Client: A tyrosine stands out on one helix of my target, Internal virion protein A from unclassified Studiervirinae, possibly a single domain of it. The target sequence is: MANEMKPMFTKVKATLEHADRLSQNLSIEDCNELVASGSLREDYELRDVRNLLRTCVQFGGDVYTILDQYQVPIMIGGVAEDMGYFGAGTVWMLTSKTASMRPATQRAELLLMLSDHLNLCLQKYVKLHNVMWKKNTGHYRFLYNLGAKFREIPDKPDFLYFSFE

My starting minibinder is: SLKERVEEAIKNLSPEQQKEIRKMLSSLKDKKDKKTFMHVFLSFFKPEDVDAFLEAFKRWLKRK

Backbone model:
Amino acid sequence: MANEMKPMFTKVKATLEHADRLSQNLSIEDCNELVASGSLREDYELRDVRNLLRTCVQFGGDVYTILDQYQVPIMIGGVAEDMGYFGAGTVWMLTSKTASMRPATQRAELLLMLSDHLNLCLQKYVKLHNVMWKKNTGHYRFLYNLGAKFREIPDKPDFLYFSFE
Amino acid sequence: SLKERVEEAIKNLSPEQQKEIRKMLSSLKDKKDKKTFMHVFLSFFKPEDVDAFLEAFKRWLKRK
Repeated sequence: MANEMKPMFTKVKATLEHADRLSQNLSIEDCNELVASGSLREDYELRDVRNLLRTCVQFGGDVYTILDQYQVPIMIGGVAEDMGYFGAGTVWMLTSKTASMRPATQRAELLLMLSDHLNLCLQKYVKLHNVMWKKNTGHYRFLYNLGAKFREIPDKPDFLYFSFE
Repeated sequence: SLKERVEEAIKNLSPEQQKEIRKMLSSLKDKKDKKTFMHVFLSFFKPEDVDAFLEAFKRWLKRK
């Protein structure tokens, strides 16, 4: 068979259509985290998720979508410049229900692609950081596998601060 | 430590796979690449996943 090197995933500029499609299949863990952080109300509807993701695409900084081999959005993420004046960027990411269900080859390719993107962002920012909900253990493992460092937040016991430097 | 965790994970692999992992680690000259390798490897230390990870990592290095 021919020497096949086609990528399983592509990273492209995010669009509102990507937000609409991902919102219909957003992971339960990410939805629960958005509720825990106050970005979604507890009784949210699908249209609230869609509107939130659209807002993230429009105002979330440099925003990208990861597409699988069928052109299906499986992740939208971004890096926004912090107002803190420390050369820091706020990183964020929302994933589909299916992102974690892929075979080892695809998961390795995805993690390595995101690691490469993270390293490019660290050429622009001295620190990339954000806050995550402790109960989103999949998100924790994902960030850990990308090399994140974690700290407790004194007055927010349900959340962790994470950073890449 | 990260190195200690990697060494513990390696012990569960076949001698051939242990040799391949150690060979890859020793061949990496960039400290960031070595750190990336170690972090991502900890997700794939099961014997059946190691070859898939190594092949994906080699492709990643070529694209850099």

Consultant: That tyrosine is the target's Y144, which the binder's R5 contacts. Much of the remaining site is a helical stretch from A104 to N119. All structures and binding effects here are computed estimates, untested by experiment.

Client: Each swap is in the binder, and the baseline is the best design so far. Binder loop residue F44 rests against target A104, R107, A108 and L111. What is your verdict on F44→W: help, hindrance or neither?

Consultant: A large predicted hindrance. The variant has no reliable docked position, perhaps because tryptophan's double ring overfills the space.

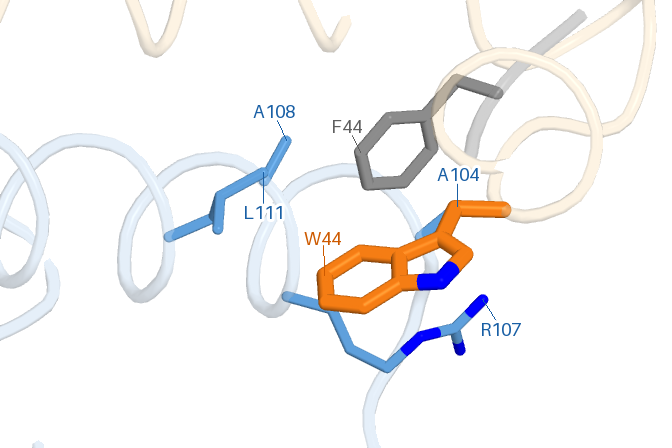
F44→W beside target A104, R107, A108 and L111, with the old side chain gray, the new one orange and target residues blue. Here and below, any dashes link polar atoms that lie close in one sampled model; the text follows the consensus of the predictions, so the two can differ.

Client: R5 hydrogen-bonds to target Y144, A56 sits against A108, and R63 grazes E109. Are R5→Q, A56→Q and R63→E together expected to increase affinity?

Consultant: No, a steep decrease is expected, with no dependable pose. Shortening R5, crowding A108 or putting an acid near E109 could each contribute.

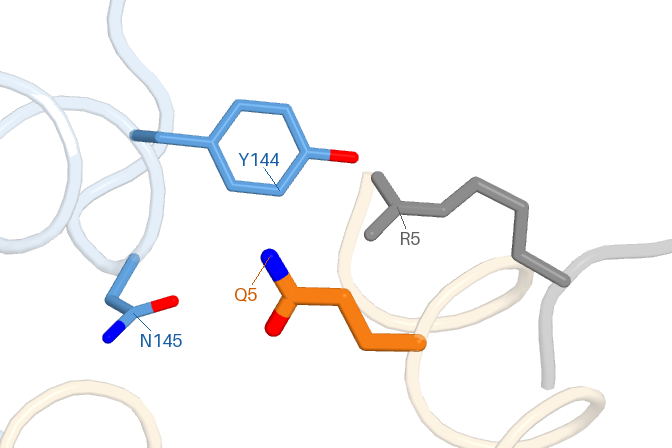
R5→Q near target Y144 and N145, overlaid on the baseline pose.

Client: Imagine only F44→Y, at the ring touching target A104, R107, A108 and L111. How does affinity compare?

Consultant: It is predicted to be lower, and the placement is uncertain. The added hydroxyl may lack room or a polar partner.

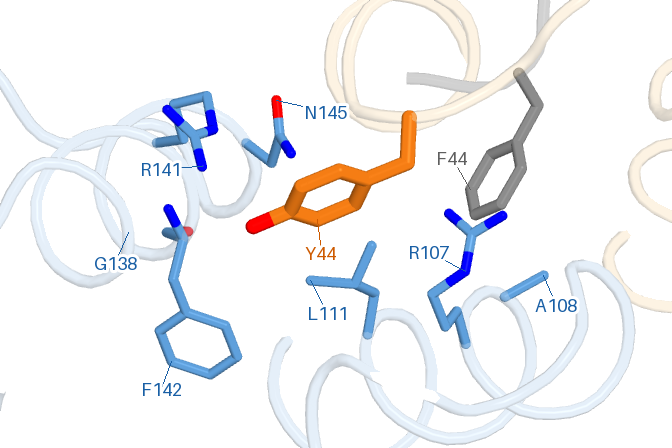
F44→Y overlaid on the baseline pose, near target R107, L111, F142 and N145.

Client: E16 and I21 have no lasting target contact, while H39 brushes target N145 and G147. Rate E16→S, I21→L and H39→N together: helps, hurts or neutral?

Consultant: Hurts badly, by prediction, and no convincing complex forms. So little contact is at stake that the interface doesn't explain it.

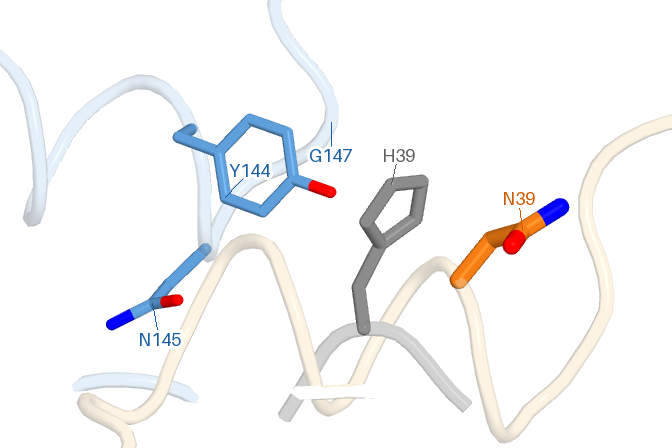
H39→N near target Y144, N145 and G147, overlaid on the baseline pose.

Client: V40 lies against target L111 and L112, A56 against A108, and K62 has no regular partner. With V40→I, A56→L and K62→R, does binding suffer?

Consultant: Yes, predicted binding suffers, and the pose is unresolved. Leucine may be too bulky opposite A108, though the swaps aren't separated.

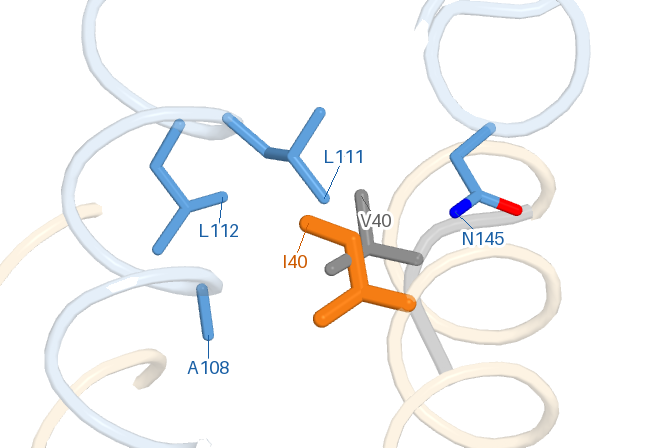
V40→I beside target A108, L111 and L112.

Client: H39 skims target N145 and G147, A56 meets A108, and R59 touches M5 and forms a salt bridge with E109. Will H39→R, A56→G and R59→K let the binder engage more strongly?

Consultant: No, far less strongly in the model, with no settled pose. Glycine may loosen the helix, and lysine may reach E109 less well.

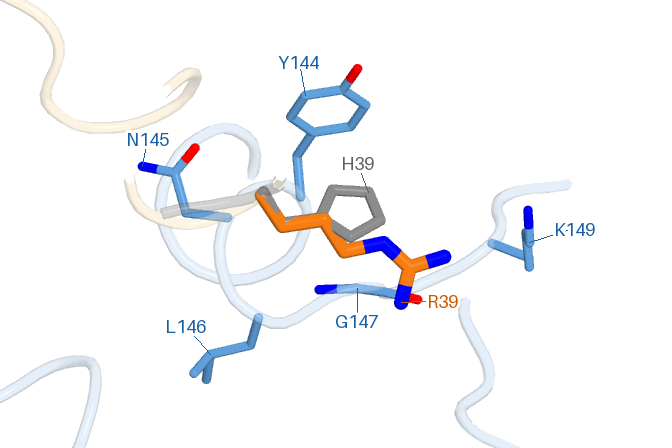
H39→R near target N145, G147 and K149, overlaid on the baseline pose.

Client: K35 makes no steady contact, S43 hydrogen-bonds to target N145, and W60 leans on L112. Your verdict on K35→Y, S43→Y and W60→I?

Consultant: A major predicted hindrance, leaving no trustworthy pose. A ring at 43 might crowd the target, while isoleucine offers L112 less surface than tryptophan.

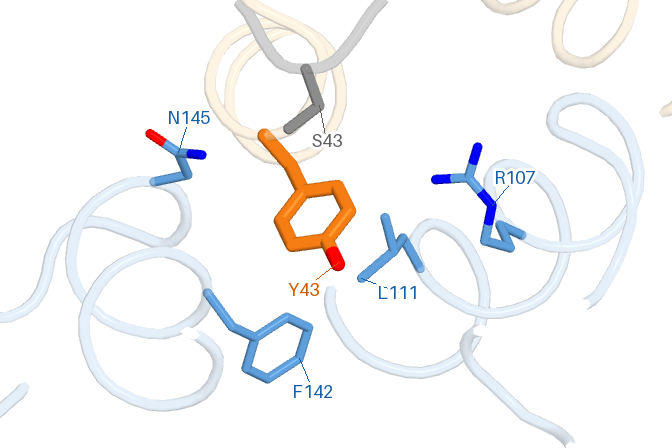
S43→Y among target R107, L111, F142 and N145.

Client: A52 nestles against target A104 and T105. Is A52→M expected to increase affinity?

Consultant: No, a large decrease is expected, and docking becomes unreliable. The helices probably approach too closely here for a long side chain.

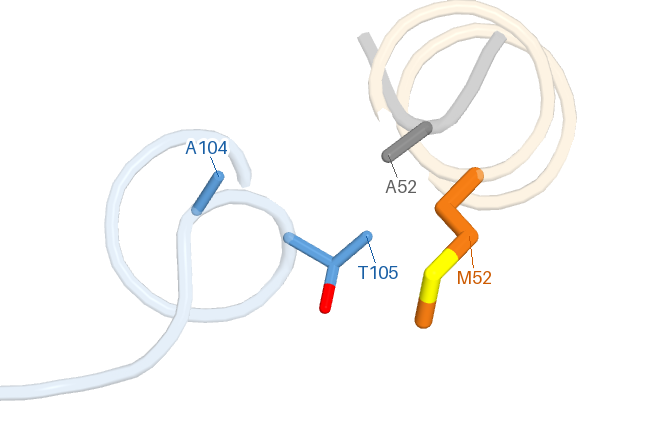
A52→M beside target A104 and T105.

Client: Imagine H39→Y, V40→I and A52→G. The old residues graze target N145 and G147, touch L111 and L112, and touch A104 and T105, respectively. How does affinity compare?

Consultant: Predicted affinity is higher, so this becomes the baseline. Y39 spreads over target Y144, N145 and G147, I40 keeps both leucines, and G52 makes a backbone hydrogen bond to T105. Binder L42 also reaches Y144, and W60 hydrogen-bonds to D116. A closer fit seems likely, but no single swap can take the credit.

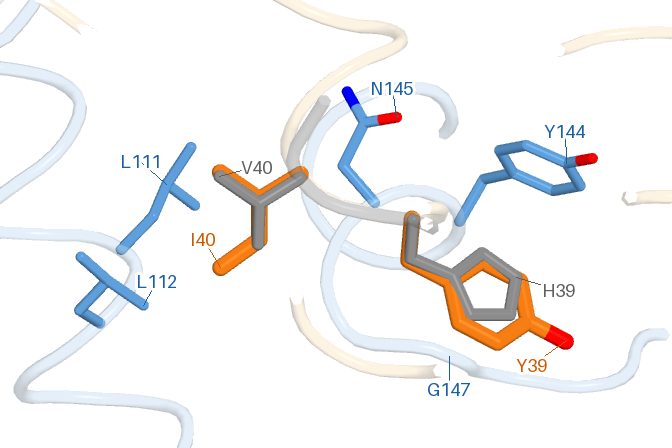
H39→Y and V40→I with target L111, L112, Y144, N145 and G147.

Client: Rate S43→G, at the serine that hydrogen-bonds to target N145.

Consultant: It helps greatly in the prediction and joins the baseline. G43 only grazes target R107 and N145, but binder Y39 gains a backbone hydrogen bond with N145 and a hydrogen bond to K149. Removing the side chain may let the helix settle closer, which could outweigh serine's bond.

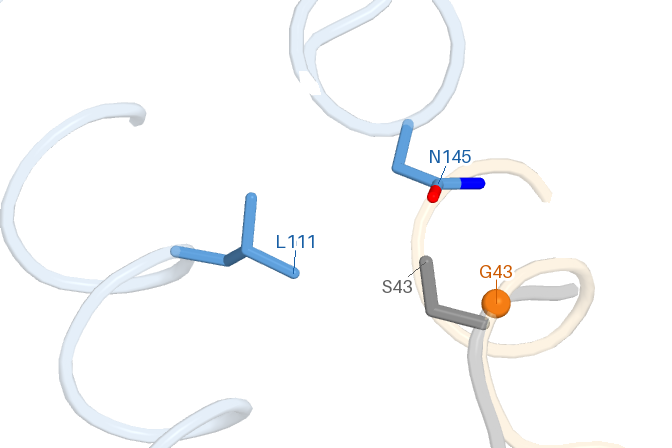
S43→G beside target L111 and N145.

Client: N12, in the first helix, has no steady target contact. With N12→K, does binding suffer?

Consultant: No, it is predicted to hold steady. Lysine finds no partner either, so the baseline keeps N12.

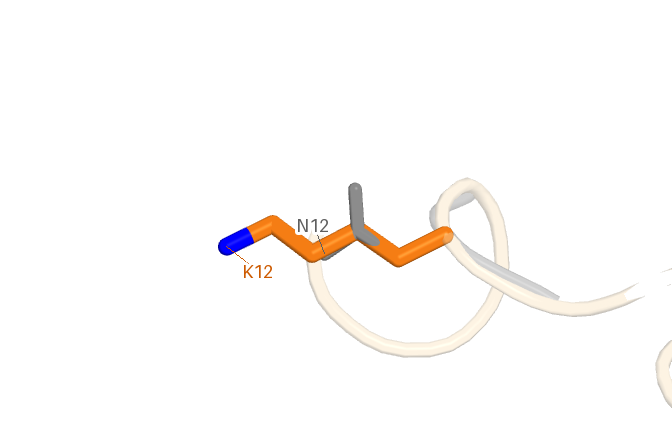
N12→K, with no target residue close enough to draw.

Client: S14, K35 and F45 also lack lasting target contacts. Will S14→P, K35→E and F45→A let the binder engage more strongly?

Consultant: Yes, more strongly in the model, and all three carry forward. None gains a steady contact, though binder E55 now meets target T105. The effect may be indirect, through loop shape or charge; the contacts don't settle it.

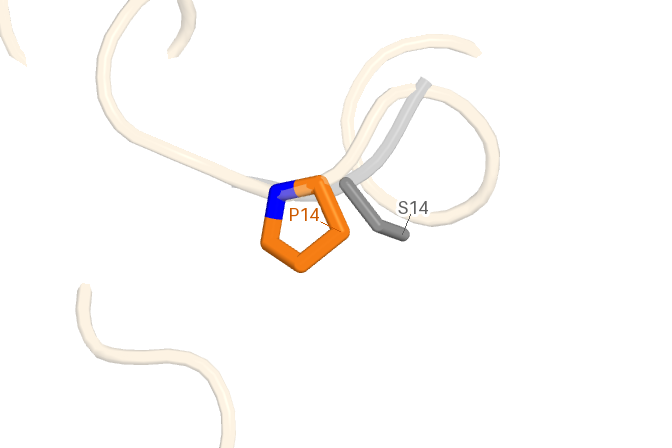
S14→P, with no target residue within drawing range.

Client: G43 brushes target R107 and N145, G52 bonds through its backbone to T105, and A56 now touches T105, A108 and E109. Your verdict on G43→T, G52→R and A56→K?

Consultant: A severe predicted hindrance, with no credible pose. All three add bulk at close approaches, and any could push the surfaces apart.

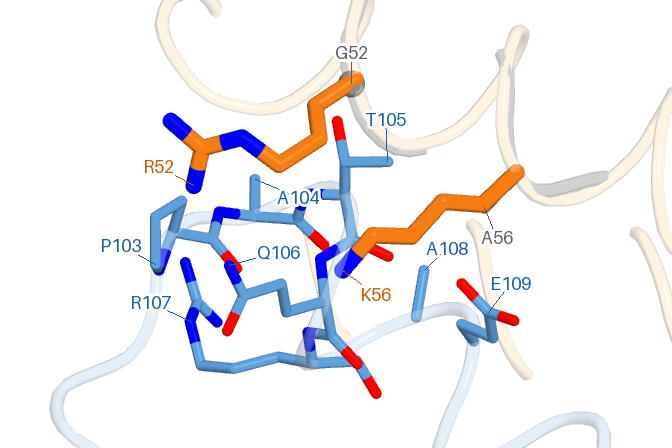
A56→K and G52→R along target A104 to E109, overlaid on the baseline pose.

Client: F57 presses on target L112. Is F57→M expected to increase affinity?

Consultant: No, little change is expected, so F57 stays. Methionine still covers L112, although binder A56 loses touch with T105. A nonpolar side chain seems sufficient, even without a ring.

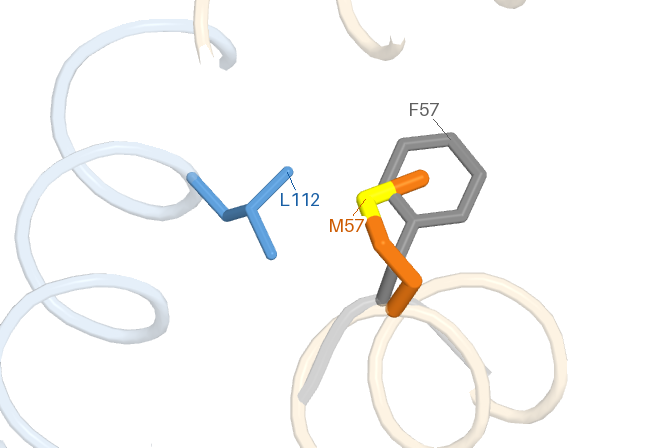
F57→M beside target L112.

Client: Imagine F44→L, replacing the ring against target A104, R107, A108 and L111. How does affinity compare?

Consultant: Predicted affinity is comparable, and F44 remains. Leucine keeps A104 and A108 but gives up R107 and L111, while binder E55 leaves T105. This position seems to accept a smaller hydrophobe more readily than the larger rings tried on the starting design.

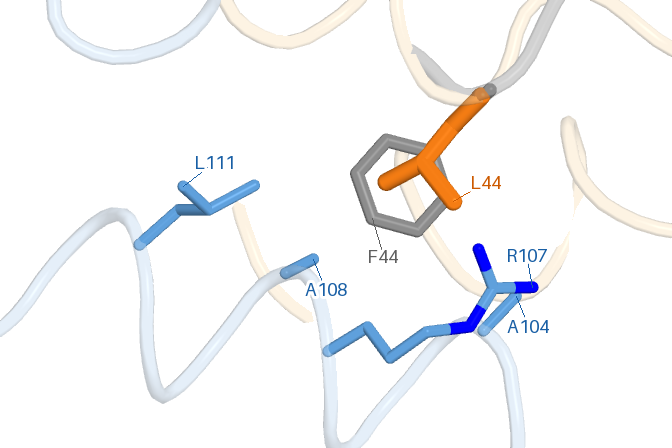
F44→L with target A104, R107, A108 and L111.

Client: Y39 lies over target Y144, N145 and G147, with hydrogen bonds to N145 and K149. Rate Y39→N.

Consultant: Neutral by prediction, so Y39 stays. Asparagine retains only G147. The tyrosine's contacts therefore look dispensable here, and its hydrogen bonds may not be why glycine at 43 is favored.

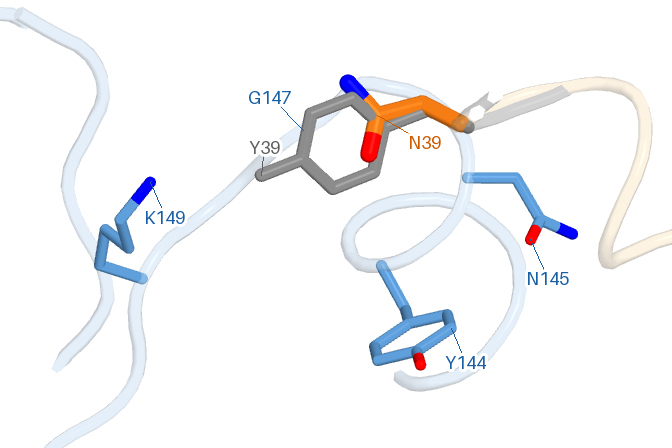
Y39→N near target Y144, N145, G147 and K149.

Client: T36 skims target L112 and S115, A56 touches T105, A108 and E109, and K62 grazes N3. With T36→Q, A56→E and K62→S, does binding suffer?

Consultant: Yes, predicted binding suffers heavily. Q36 gains a hydrogen bond to S115, but S62 loses N3, and E56, keeping alanine's neighbors, brings its negative charge close to E109. The bonds from binder Y39 to K149 and G52 to T105 disappear. Repulsion is a plausible cause, though it isn't isolated.

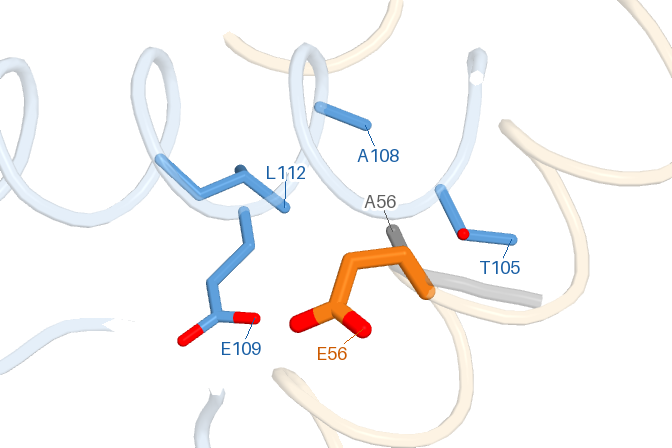
A56→E among target T105, A108, E109 and L112.

Client: F44 contacts target A104, R107, A108 and L111, F53 brushes A108, and F57 meets L112. Will F44→M, F53→L and F57→Y let the binder engage more strongly?

Consultant: No, less strongly in the model. M44 loses L111, L53 and Y57 keep their predecessors' contacts, and binder R5 no longer lies against Y144. Leucine at 44 also loses L111 without a penalty, so changing three phenylalanines may instead disturb the binder's own packing.

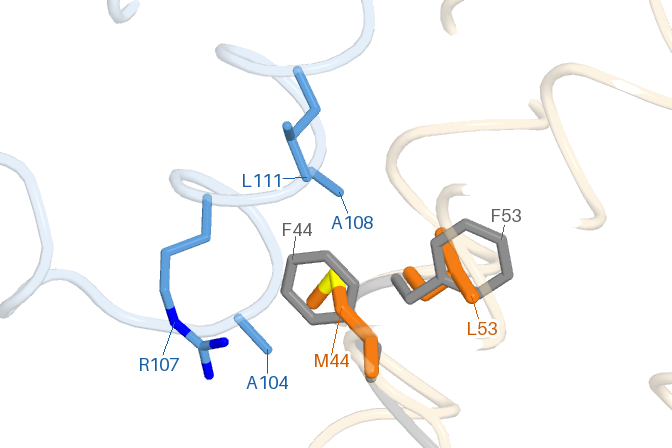
F44→M and F53→L near target A104, R107, A108 and L111.

Client: T36 grazes target L112 and S115, Y39 spans Y144, N145, G147 and K149, and G52 bonds to T105. Your verdict on T36→V, Y39→F and G52→A?

Consultant: Neither help nor hindrance is predicted, and the baseline stands. V36 touches as lightly as threonine, F39 keeps N145 and G147, and A52 rests on A104 and T105 without the hydrogen bond. Binder E55 and A56 lose T105, and A56 loses A108. These modest changes in size seem tolerable together.

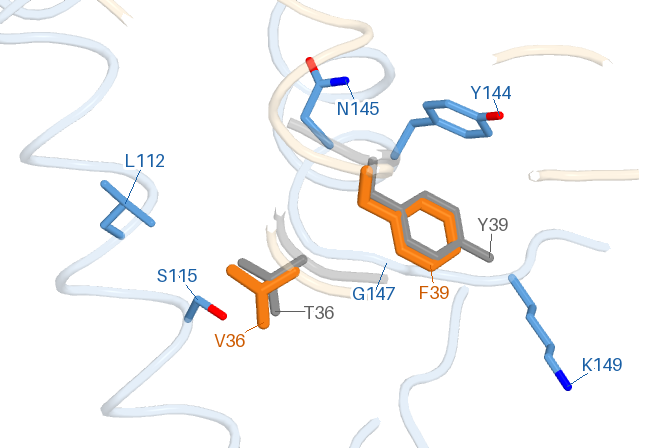
Y39→F and T36→V with target L112, S115, Y144, N145, G147 and K149.

Client: Which design is best overall?

Consultant: The one carrying S14→P, K35→E, F45→A, H39→Y, V40→I, A52→G and S43→G. It has a confidently modeled interface and far better predicted binding than the start: SLKERVEEAIKNLPPEQQKEIRKMLSSLKDKKDKETFMYIFLGFAKPEDVDGFLEAFKRWLKRK

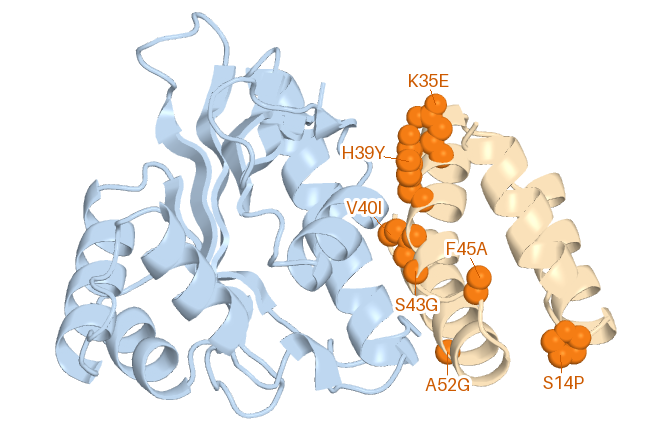
The final complex, with the target pale blue, the binder pale orange and side chains that differ from the start as orange spheres.

Client: What does this target want from a binder?

Consultant: The predictions favor nonpolar cover for target A104, A108, L111 and L112, supplied by binder I40, F44, F57 and W60. Leucine can serve at 44 and methionine at 57, but tryptophan and tyrosine at 44 are disfavored.

They also favor small residues where the surfaces come close: glycine at 43, the clearest single gain, glycine or alanine at 52, and alanine at 56. Every variant replacing A56 fares worse, even with glycine, though each includes other swaps.

Around that center, the modeled interface pairs binder R5 and L42 with target Y144, K32 with N119, D49 with R107, and W60 with D116, mostly without individual tests. Y39 makes broad contact but appears replaceable. The predictions argue against bulk at 52 and, less directly, against bulk at 43 or 56 and an acid facing target E109.